# Reshaping a nanobody against a Bacillales ATP-grasp protein

The target is an ATP-grasp domain-containing protein from Bacillales.

Target sequence: MKLLFCSDPLNDRQVDPEYEMEYNMAKELSIPVELVSLESLLEGNSSKAIKRIPTSESQETVIYRGWMMKPAYYEQLYNALTIKNLFLINSPEAYVYGHYFPNSYEVIQAATPLSIWLDIESLHEGLEPIHEKLNVFGSRPIIIKDYVKSRKHEWEEACYIPDASDKHQVQYVVGNLIERQGEELSGGVVFREYIELEHLSKHPKSGMPLE

Starting nanobody, numbered sequentially along the chain: QVQLVESGGGSVQAGGSLRLSCAASGNSLSKYNIGWFRQAPGKEREGVAALFALFGRTYYADSVKGRFTVSLDNAKNTVYLQMNSLKPEDTALYYCAAREGDLFERSVSESSLKYWGQGTQVTVSA

In silico complex, binder last:
């Protein structure tokens, strides 16, 4: 089993800095790691994208730990890696289901807590529409999740936004959620009003709500 | 669709600073992937800095890390390249280039970028 990371867009011999901590952790744990050039893949040159990845002597499973990509590029990567005896754990079909078919989710039944959402196709258009939609929250605190799960163990980095009007914080936390969910991002992003009364018993160390 | 015009080039002594500007007309750059490139005489054009404006992410070539900073002023629709501690090796024709970006489109490769400026010369004397 190997982990596959994206290289730096300006240096295909280095890991993308956004993934450097995970990459270094994997190496410290002696987990085999490889680099794919996302730049080359997006140009349609899948053989160049994987040229630094050695051919495996036997069939070996690979886990993609990089940036989300359109299904067509994921399929090209999948097929190119099979030539090297490497098999991404998610098939192209599974990748499509994970990003283009929303999981079950509940329609908002009550006004409290206030919630809005953007599906994955709307996120494809960019983050600017998010700020318009977030105006309903004003400067109040909010939490975010995909349609199925949140990253509440990464409270400040990928779940909690203390001020919904703070565009930099919104971009940071939403961007982190999208990146860290990666190929498992389900359906889109939900934004929900954080009601302090429900979280009075927060864990002191993390600020994570007690359930 | 954008039209890009670079400015701010010139001559400077080693150790000096310059700020290049890339003014865009047409569309806002707030969703664009933007790259700064340079071509020294007799050399291939190389990527120097990148900005994925949608997520506010920046990247730098190893040769300029810590000395160069890329930024976007949305109000002026202008990308800047602040170049500090300049070296003679930084002498080149500098280009800005861009393309539309989105959540999935994260390329700043030379062949993927659609809109190019005409370039601005930077000369660093010893």
């Amino acid at each position: 089993m190997k982990l596959l990371f994206c290289s730096d867009p300006l240096n295909d011999r280095q890991v993308d800095p956004e993934y450097e901590m995970e990459y270094n952790m994997a190496k410290e744990l002696s987990i085999p790691v490889e680099l794919v050039s996302l730049e080359s893949l997006l140009e349609g040159n899948s053989s160049k994208a994987i040229k630094r990845i050695p051919t495996s002597e036997s069939q070996e499973t690979v886990i993609y730990r990089g940036w989300m990509m359109k299904p067509a590029y994921y399929e090209q990567l999948y097929n190119a890696l099979t030539i090297k005896n490497l098999f991404l754990i998610n098939s192209p079909e599974a990748y499509v289901y994970g990003h283009y078919f929303p999981n079950s989710y509940e329609v908002i039944q009550a006004a409290t807590p206030l919630s809005i959402w953007l599906d994955i196709e709307s996120l494809h258009e960019g983050l600017e529409p998010i700020h318009e939609k977030l105006n309903v929250f004003g400067s109040r605190p909010i939490i975010i999740k995909d349609y199925v799960k949140s990253r509440k163990h990464e409270w400040e980095e990928a779940c909690y936004i203390p001020d919904a009007s703070d565009k930099h914080q919104v971009q940071y936390v939403v961007g982190n959620l999208i990146e860290r969910q990666g190929e498992e991002l389900s359906g889109g992003v939900v934004f929900r009003e954080y009601i302090e009364l429900e979280h009075l018993s927060k864990h002191p160390k993390s600020g994570m709500p007690l359930e | 669709q954008v039209q890009l015009v670079e400015s701010g080039g010139g001559s400077v002594q080693a150790g000096g600073s310059l700020r290049l500007s890339c003014a865009a007309s047409g569309n806002s750059l707030s969703k664009y992937n933007i790259g700064w490139f340079r071509q020294a005489p007799g050399k291939e054009r190389e990527g120097v800095a990148a900005l994925f404006a949608l997520f506010g992410r920046t990247y730098y070539a190893d040769s300029v890390k810590g000395r160069f900073t890329v930024s976007l002023d949305n109000a002026k629709n202008t990308v800047y390249l602040q170049m500090n501690s300049l070296k003679p090796e930084d002498t080149a024709l500098y280009y800005c280039a861009a393309r539309e970006g989105d959540l999935f489109e994260r390329s700043v490769s030379e062949s993927s970028l659609k809109y190019w400026g005409q370039g601005t010369q930077v000369t660093v004397s010893a």

All structures and binding outcomes here are computed, and none has been checked by experiment.

## S107K + S111Y

What happens when two CDR3 serines become lysine and tyrosine? Computed binding drops sharply. In the parent sequence, S107 hydrogen-bonds to the target's E39 and rests against L42, while S111 hydrogen-bonds to E43, all on a target helix. The variant has no reliable predicted pose. Lysine might seem a natural partner for glutamate, but both replacements add bulk where short side chains may fit better.

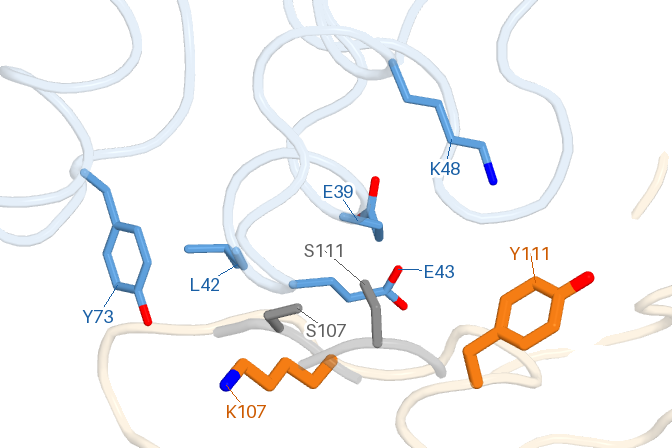
S107K + S111Y near E39, L42 and E43, with old side chains in gray, new ones in orange and target residues in blue. Each close-up shows one of several predicted models, with close polar atoms joined by dashes; the description keeps to bonds found in a majority of the models.

## V108M + S109D

How do methionine and aspartate fare in the same loop? They are expected to hurt badly. The backbones of V108 and S109 both hydrogen-bond to the target's E39, and S109 also bonds to E43. No dependable pose emerges after the change. Aspartate would bring negative charge close to both glutamates, though methionine could share the blame.

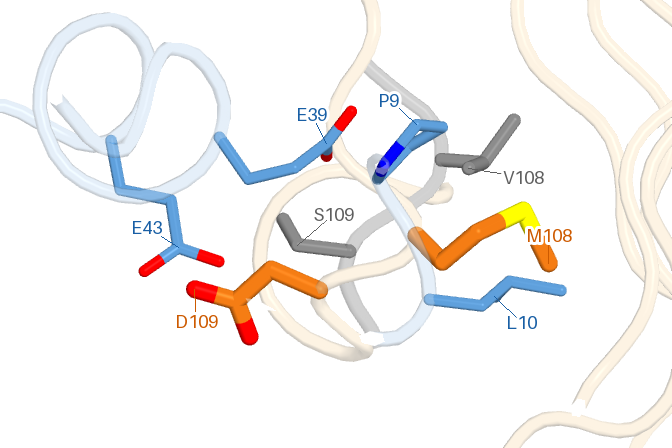
V108M + S109D laid onto the parent's pose, with target residues P9, L10, E39 and E43.

## V108D + S109R

What about aspartate at 108 and arginine at 109? Computed binding again falls steeply, and the nanobody cannot be placed with confidence. Arginine could in principle pair with the target's E43, but its size may disturb the backbone's close approach to E39. The aspartate, meanwhile, puts an acid beside that same glutamate.

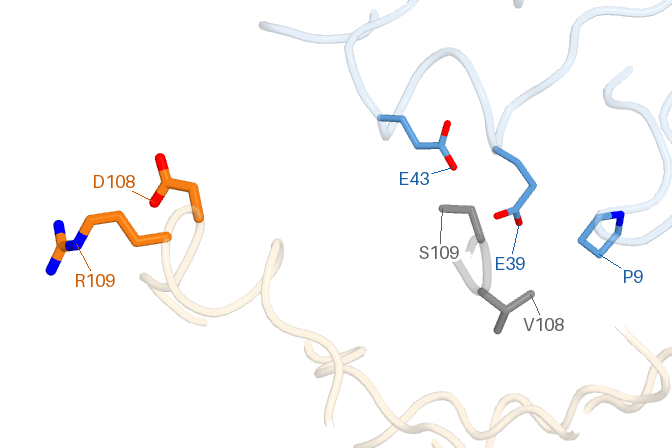
V108D + S109R laid onto the parent's pose, with target residues P9, E39 and E43.

## S109D

What does aspartate at 109 do alone? It sends computed binding far down. The serine's bonds to the target's E39 and E43 give way to an uncertain pose, so this replacement does damage without V108M. Charge repulsion, crowding or both are plausible causes.

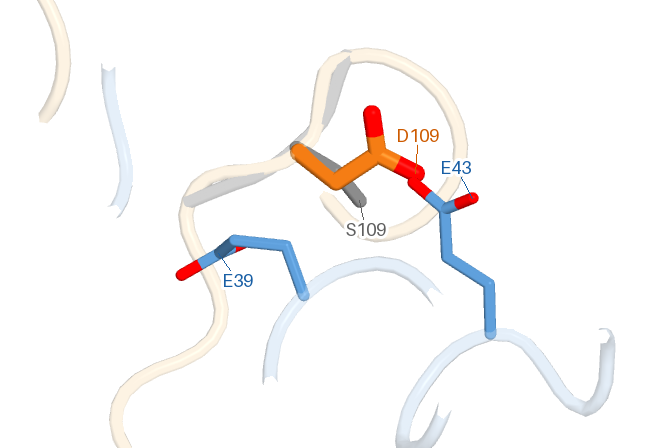
S109D laid onto the parent's pose, beside the target's E39 and E43.

## F55M + R106K

Can methionine replace a CDR2 phenylalanine while lysine replaces a CDR3 arginine? The pair is expected to hurt. In the parent, F55 lies against the target's G175 and R106 against W67, but the variant's placement is unclear. Lysine keeps the charge and long stem, whereas methionine gives up a flat ring. That makes F55M a suspect, although the two effects are not separated.

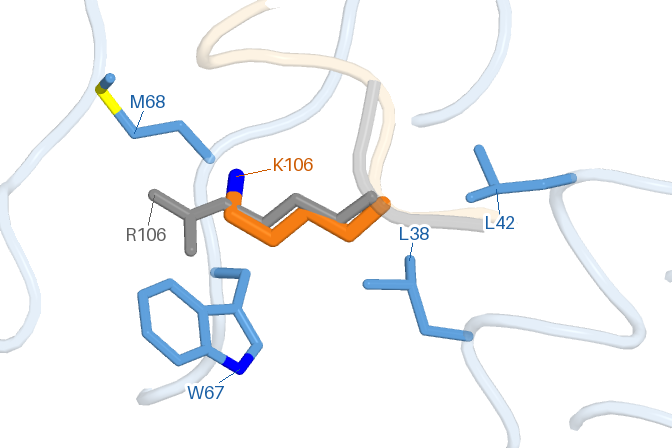
R106K with target residues L38, L42, W67 and M68.

## N33D + R106M + S107T

How does an acid in CDR1 combine with two CDR3 replacements? Computed binding goes down a long way, with no convincing pose. The binder's N33 has no lasting target contact, R106 leans on the target's W67, and S107 meets E39 and L42. The variant adds a negative charge and removes a positive one, which may suit this acidic site poorly. Threonine's extra methyl could also crowd the helix.

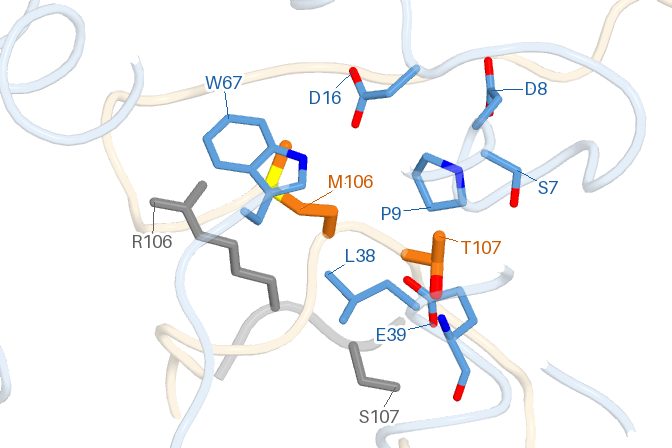
R106M + S107T laid onto the parent's pose, with target residues including D16, E39 and W67.

## D102I + E105K

What if two CDR3 acids become isoleucine and lysine? A large loss of binding is predicted, and the pose becomes unreliable. D102 only grazes the target's K70 and H124, and E105 just brushes L42. Such light contacts do not explain the result, though the acids might help hold the loop's shape or complement the charge of K70.

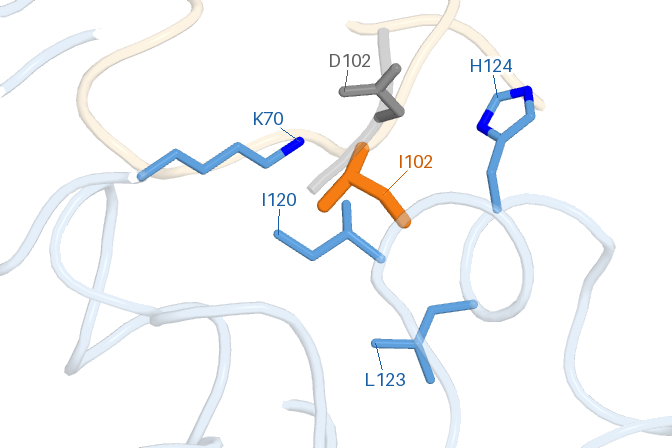
D102I with target residues K70, I120, L123 and H124.

## V108H + S111D

Do histidine at 108 and aspartate at 111 suit the site? Computed binding falls heavily. The parent bonds to the target's E39 through the V108 backbone and to E43 through S111, while the variant finds no clear position. Aspartate would swap a hydrogen-bond donor for a charge that repels E43, and histidine's ring may fit less well than compact valine.

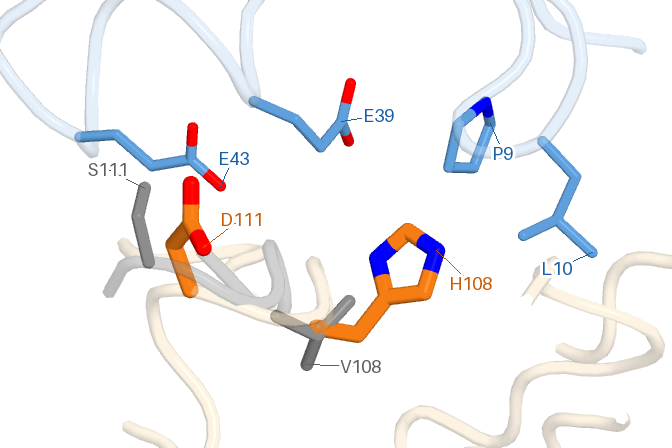
V108H + S111D with target residues P9, L10, E39 and E43.

## L54I + F104Y

What comes of a leucine isomer in CDR2 and an added hydroxyl in CDR3? Computed binding goes up, and this variant becomes the parent sequence.

The pose shifts. Y104 keeps the phenylalanine's contacts with the target's M68, M69 and K70, and meets Y100 in place of H124. L54 touches the target's L127 and bonds to Q171 through its backbone, but I54 holds no consistent contact here. Elsewhere, the binder's R106 gains a salt bridge to D16, R57 loses one to E179, and L103 leaves L123. Tyrosine may suit this patch by keeping a ring against the methionines while adding a polar tip, but neither replacement can take the credit alone.

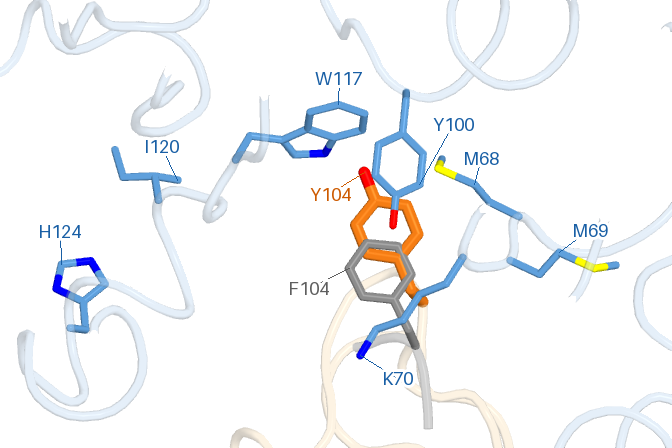
F104Y with target residues including M68, M69, K70, Y100 and H124.

## K31T + F52L + R106K

How does lysine at 106 fare alongside smaller residues in CDR1 and CDR2? The trio is expected to help, and all three replacements are carried forward.

K106 stays against the target's W67 but trades arginine's salt bridge with D16 for a hydrogen bond to the M68 backbone. Lysine suits both jobs, with a hydrocarbon stem for the ring and an amine for the backbone. T31 skims the target's Q171, where K31 no longer has a stable partner, and L52 gives up the phenylalanine's contact with P9.

The pose moves again, bringing the binder's R57 onto P17 and V108 onto P9. E105 loses a salt bridge with the target's K70, and S109 no longer nestles against E43. Since R106K also appears in the weaker-predicted F55M variant, its value may depend on its companions.

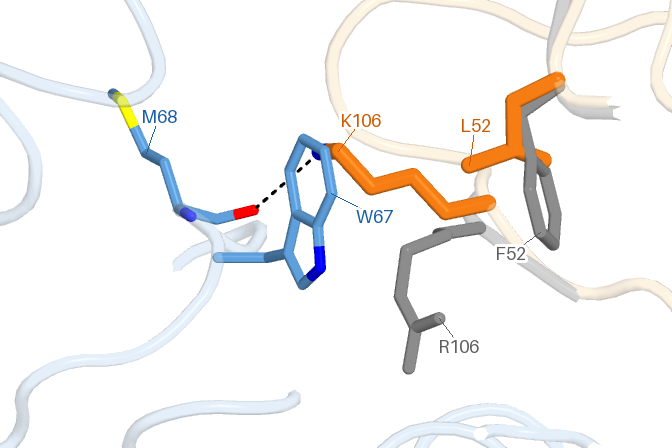
R106K + F52L, with the old binder laid onto the new pose, and target residues W67 and M68.

## I54V + V108N

What follows from valine at 54 and asparagine at 108? Computed binding plunges, leaving no trustworthy pose. In the current parent, I54 reaches the target's L127, and V108 sits against P9 while its backbone bonds to E39. Shortening one side chain and making the other polar may weaken both hydrophobic contacts.

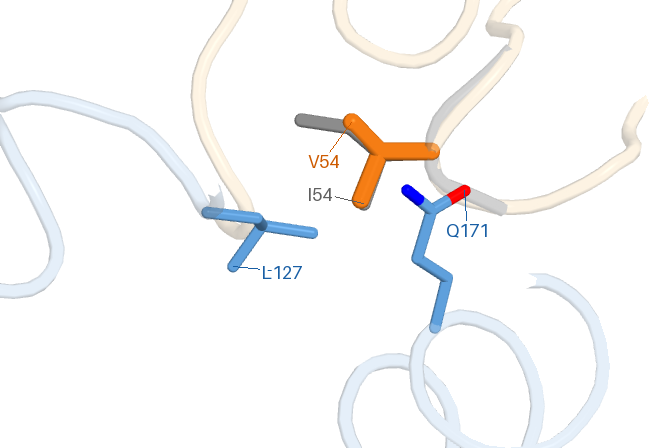
I54V laid onto the parent's pose, with target residues L127 and Q171.

## R57K + D102S + S109F

Can the binder take lysine at 57, serine at 102 and phenylalanine at 109? Together they are expected to hurt severely, and the placement becomes uncertain. R57 lies along the target's P17 and E18, D102 lightly meets H124 and G126, and S109 bonds to E39 and E43. A large ring at 109 could push the loop off the helix, while lysine lacks arginine's broad, flat end.

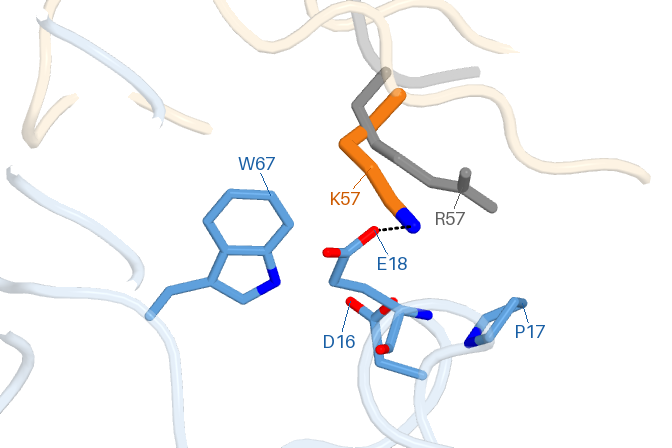
R57K with target residues D16, P17, E18 and W67.

## Y59R

What does arginine do in place of this CDR2 tyrosine? Computed binding drops steeply with this single replacement. Y59 fits against the target's P9, L10, D16 and P17 and hydrogen-bonds to D16. With arginine, no pose is well supported. It could pair with the aspartate, but probably cannot reproduce a ring's fit among the prolines and leucine.

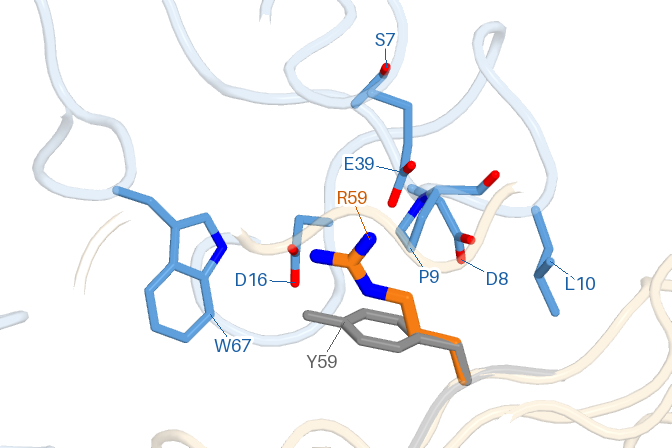
Y59R laid onto the parent's pose, with target residues including P9, L10 and D16.

## F55W + R57K + V108A

How do a larger ring at 55, lysine at 57 and alanine at 108 combine? Computed binding goes far down, and the pose is left in doubt. F55 now touches the target's W67 and G175, R57 covers P17 and E18, and V108 meets P9 and E39. Tryptophan may be too large, alanine too small to reach P9, or lysine a poor substitute for arginine.

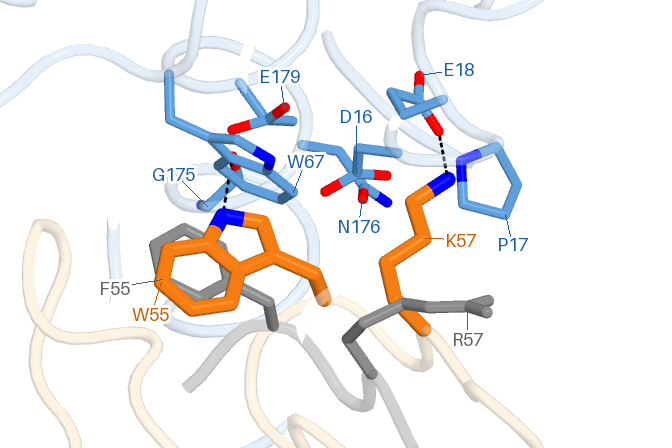
F55W + R57K with target residues including P17, E18, W67 and G175.

## Y59G + Y104L

What if two tyrosines become glycine and leucine? The expected harm is large, with no credible pose. Glycine removes the side chain that meets the target's P9, L10, D16 and P17. Leucine stays hydrophobic but lacks the flat face that Y104 presents to M68, M69, K70 and, in this parent, H124. The result fits a need for rings, without isolating the role of Y104.

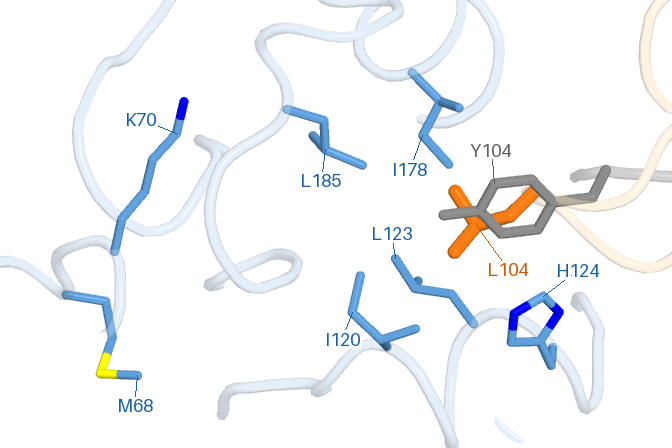
Y104L with target residues including M68, K70 and H124.

## S109G

What happens with no side chain at 109? Computed binding goes up, and the variant becomes the new parent sequence. G109 keeps the backbone hydrogen bond to the target's E39 but loses the serine's bond to E43, and the binder's S107 loses its bond to E39 too. The contacts therefore do not explain the gain. Glycine may relieve crowding or let the loop turn more easily, which would fit the predicted losses in every variant with a larger residue here.

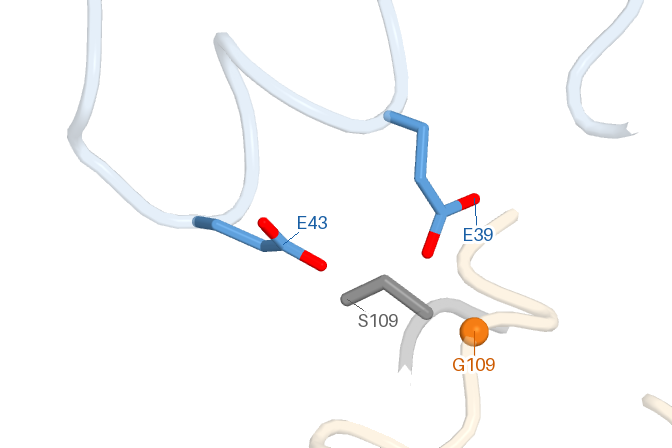
S109G beside the target's E39 and E43.

## R57Y + S107Q + G109R

How does tyrosine at 57 fare with glutamine at 107 and arginine at 109? Computed binding falls sharply and no pose stands out, so the parent sequence is kept. R57 touches the target's P17 and forms a salt bridge with E18 that tyrosine cannot make. S107 only brushes E39 and L42, while G109 bonds to E39 through its backbone. Enlarging both may crowd the helix.

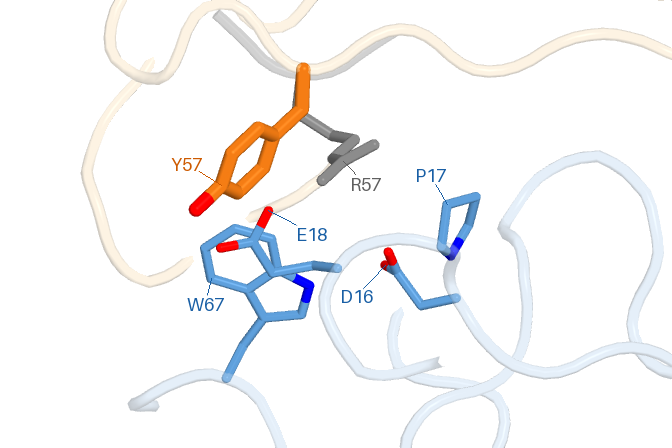
R57Y laid onto the parent's pose, with target residues D16, P17, E18 and W67.

## The resulting nanobody

The best design carries K31T + F52L + L54I + F104Y + R106K + S109G. Its computed binding is far above that of the starting nanobody, though the predicted interface is only moderately confident.

Final sequence: QVQLVESGGGSVQAGGSLRLSCAASGNSLSTYNIGWFRQAPGKEREGVAALLAIFGRTYYADSVKGRFTVSLDNAKNTVYLQMNSLKPEDTALYYCAAREGDLYEKSVGESSLKYWGQGTQVTVSA

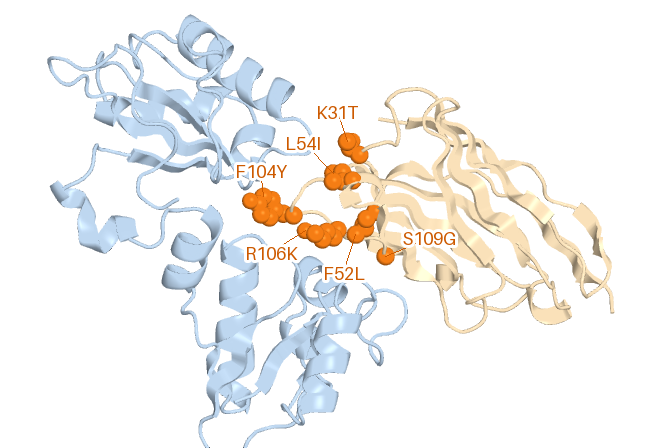
The whole final complex, with the target in pale blue, the binder in pale orange and side chains that differ from the start as orange spheres.

## What this target wants from a binder

In CDR2, the predictions favor tyrosine at 59, whose ring fits the target's P9, L10 and P17 and whose hydroxyl can bond to D16. Beside it, R57 pairs with E18 and F55 rests against W67. The framework adds polar support, with D62 bonding to the target's N11 and Q14, and K65 to Q14.

In CDR3, they favor an aromatic residue at 104 against the target's M68, M69, K70 and Y100, and a long, positive side chain at 106 along W67. Facing the acidic helix, they favor small, uncharged residues: serine at 107, valine at 108 against P9, glycine at 109 and serine at 111 bonding to E43. The target's E39 is held by the binder's backbone, so opposite charge alone appears to be a poor guide here.

The clearest things to avoid, according to the predictions, are aspartate at 109 and arginine at 59, each tested alone. Combined replacements also argue, less directly, against bulk or acids at 107, 108, 109 and 111, and against giving up R57, the rings at 59 and 104, or the acidic pair D102 and E105.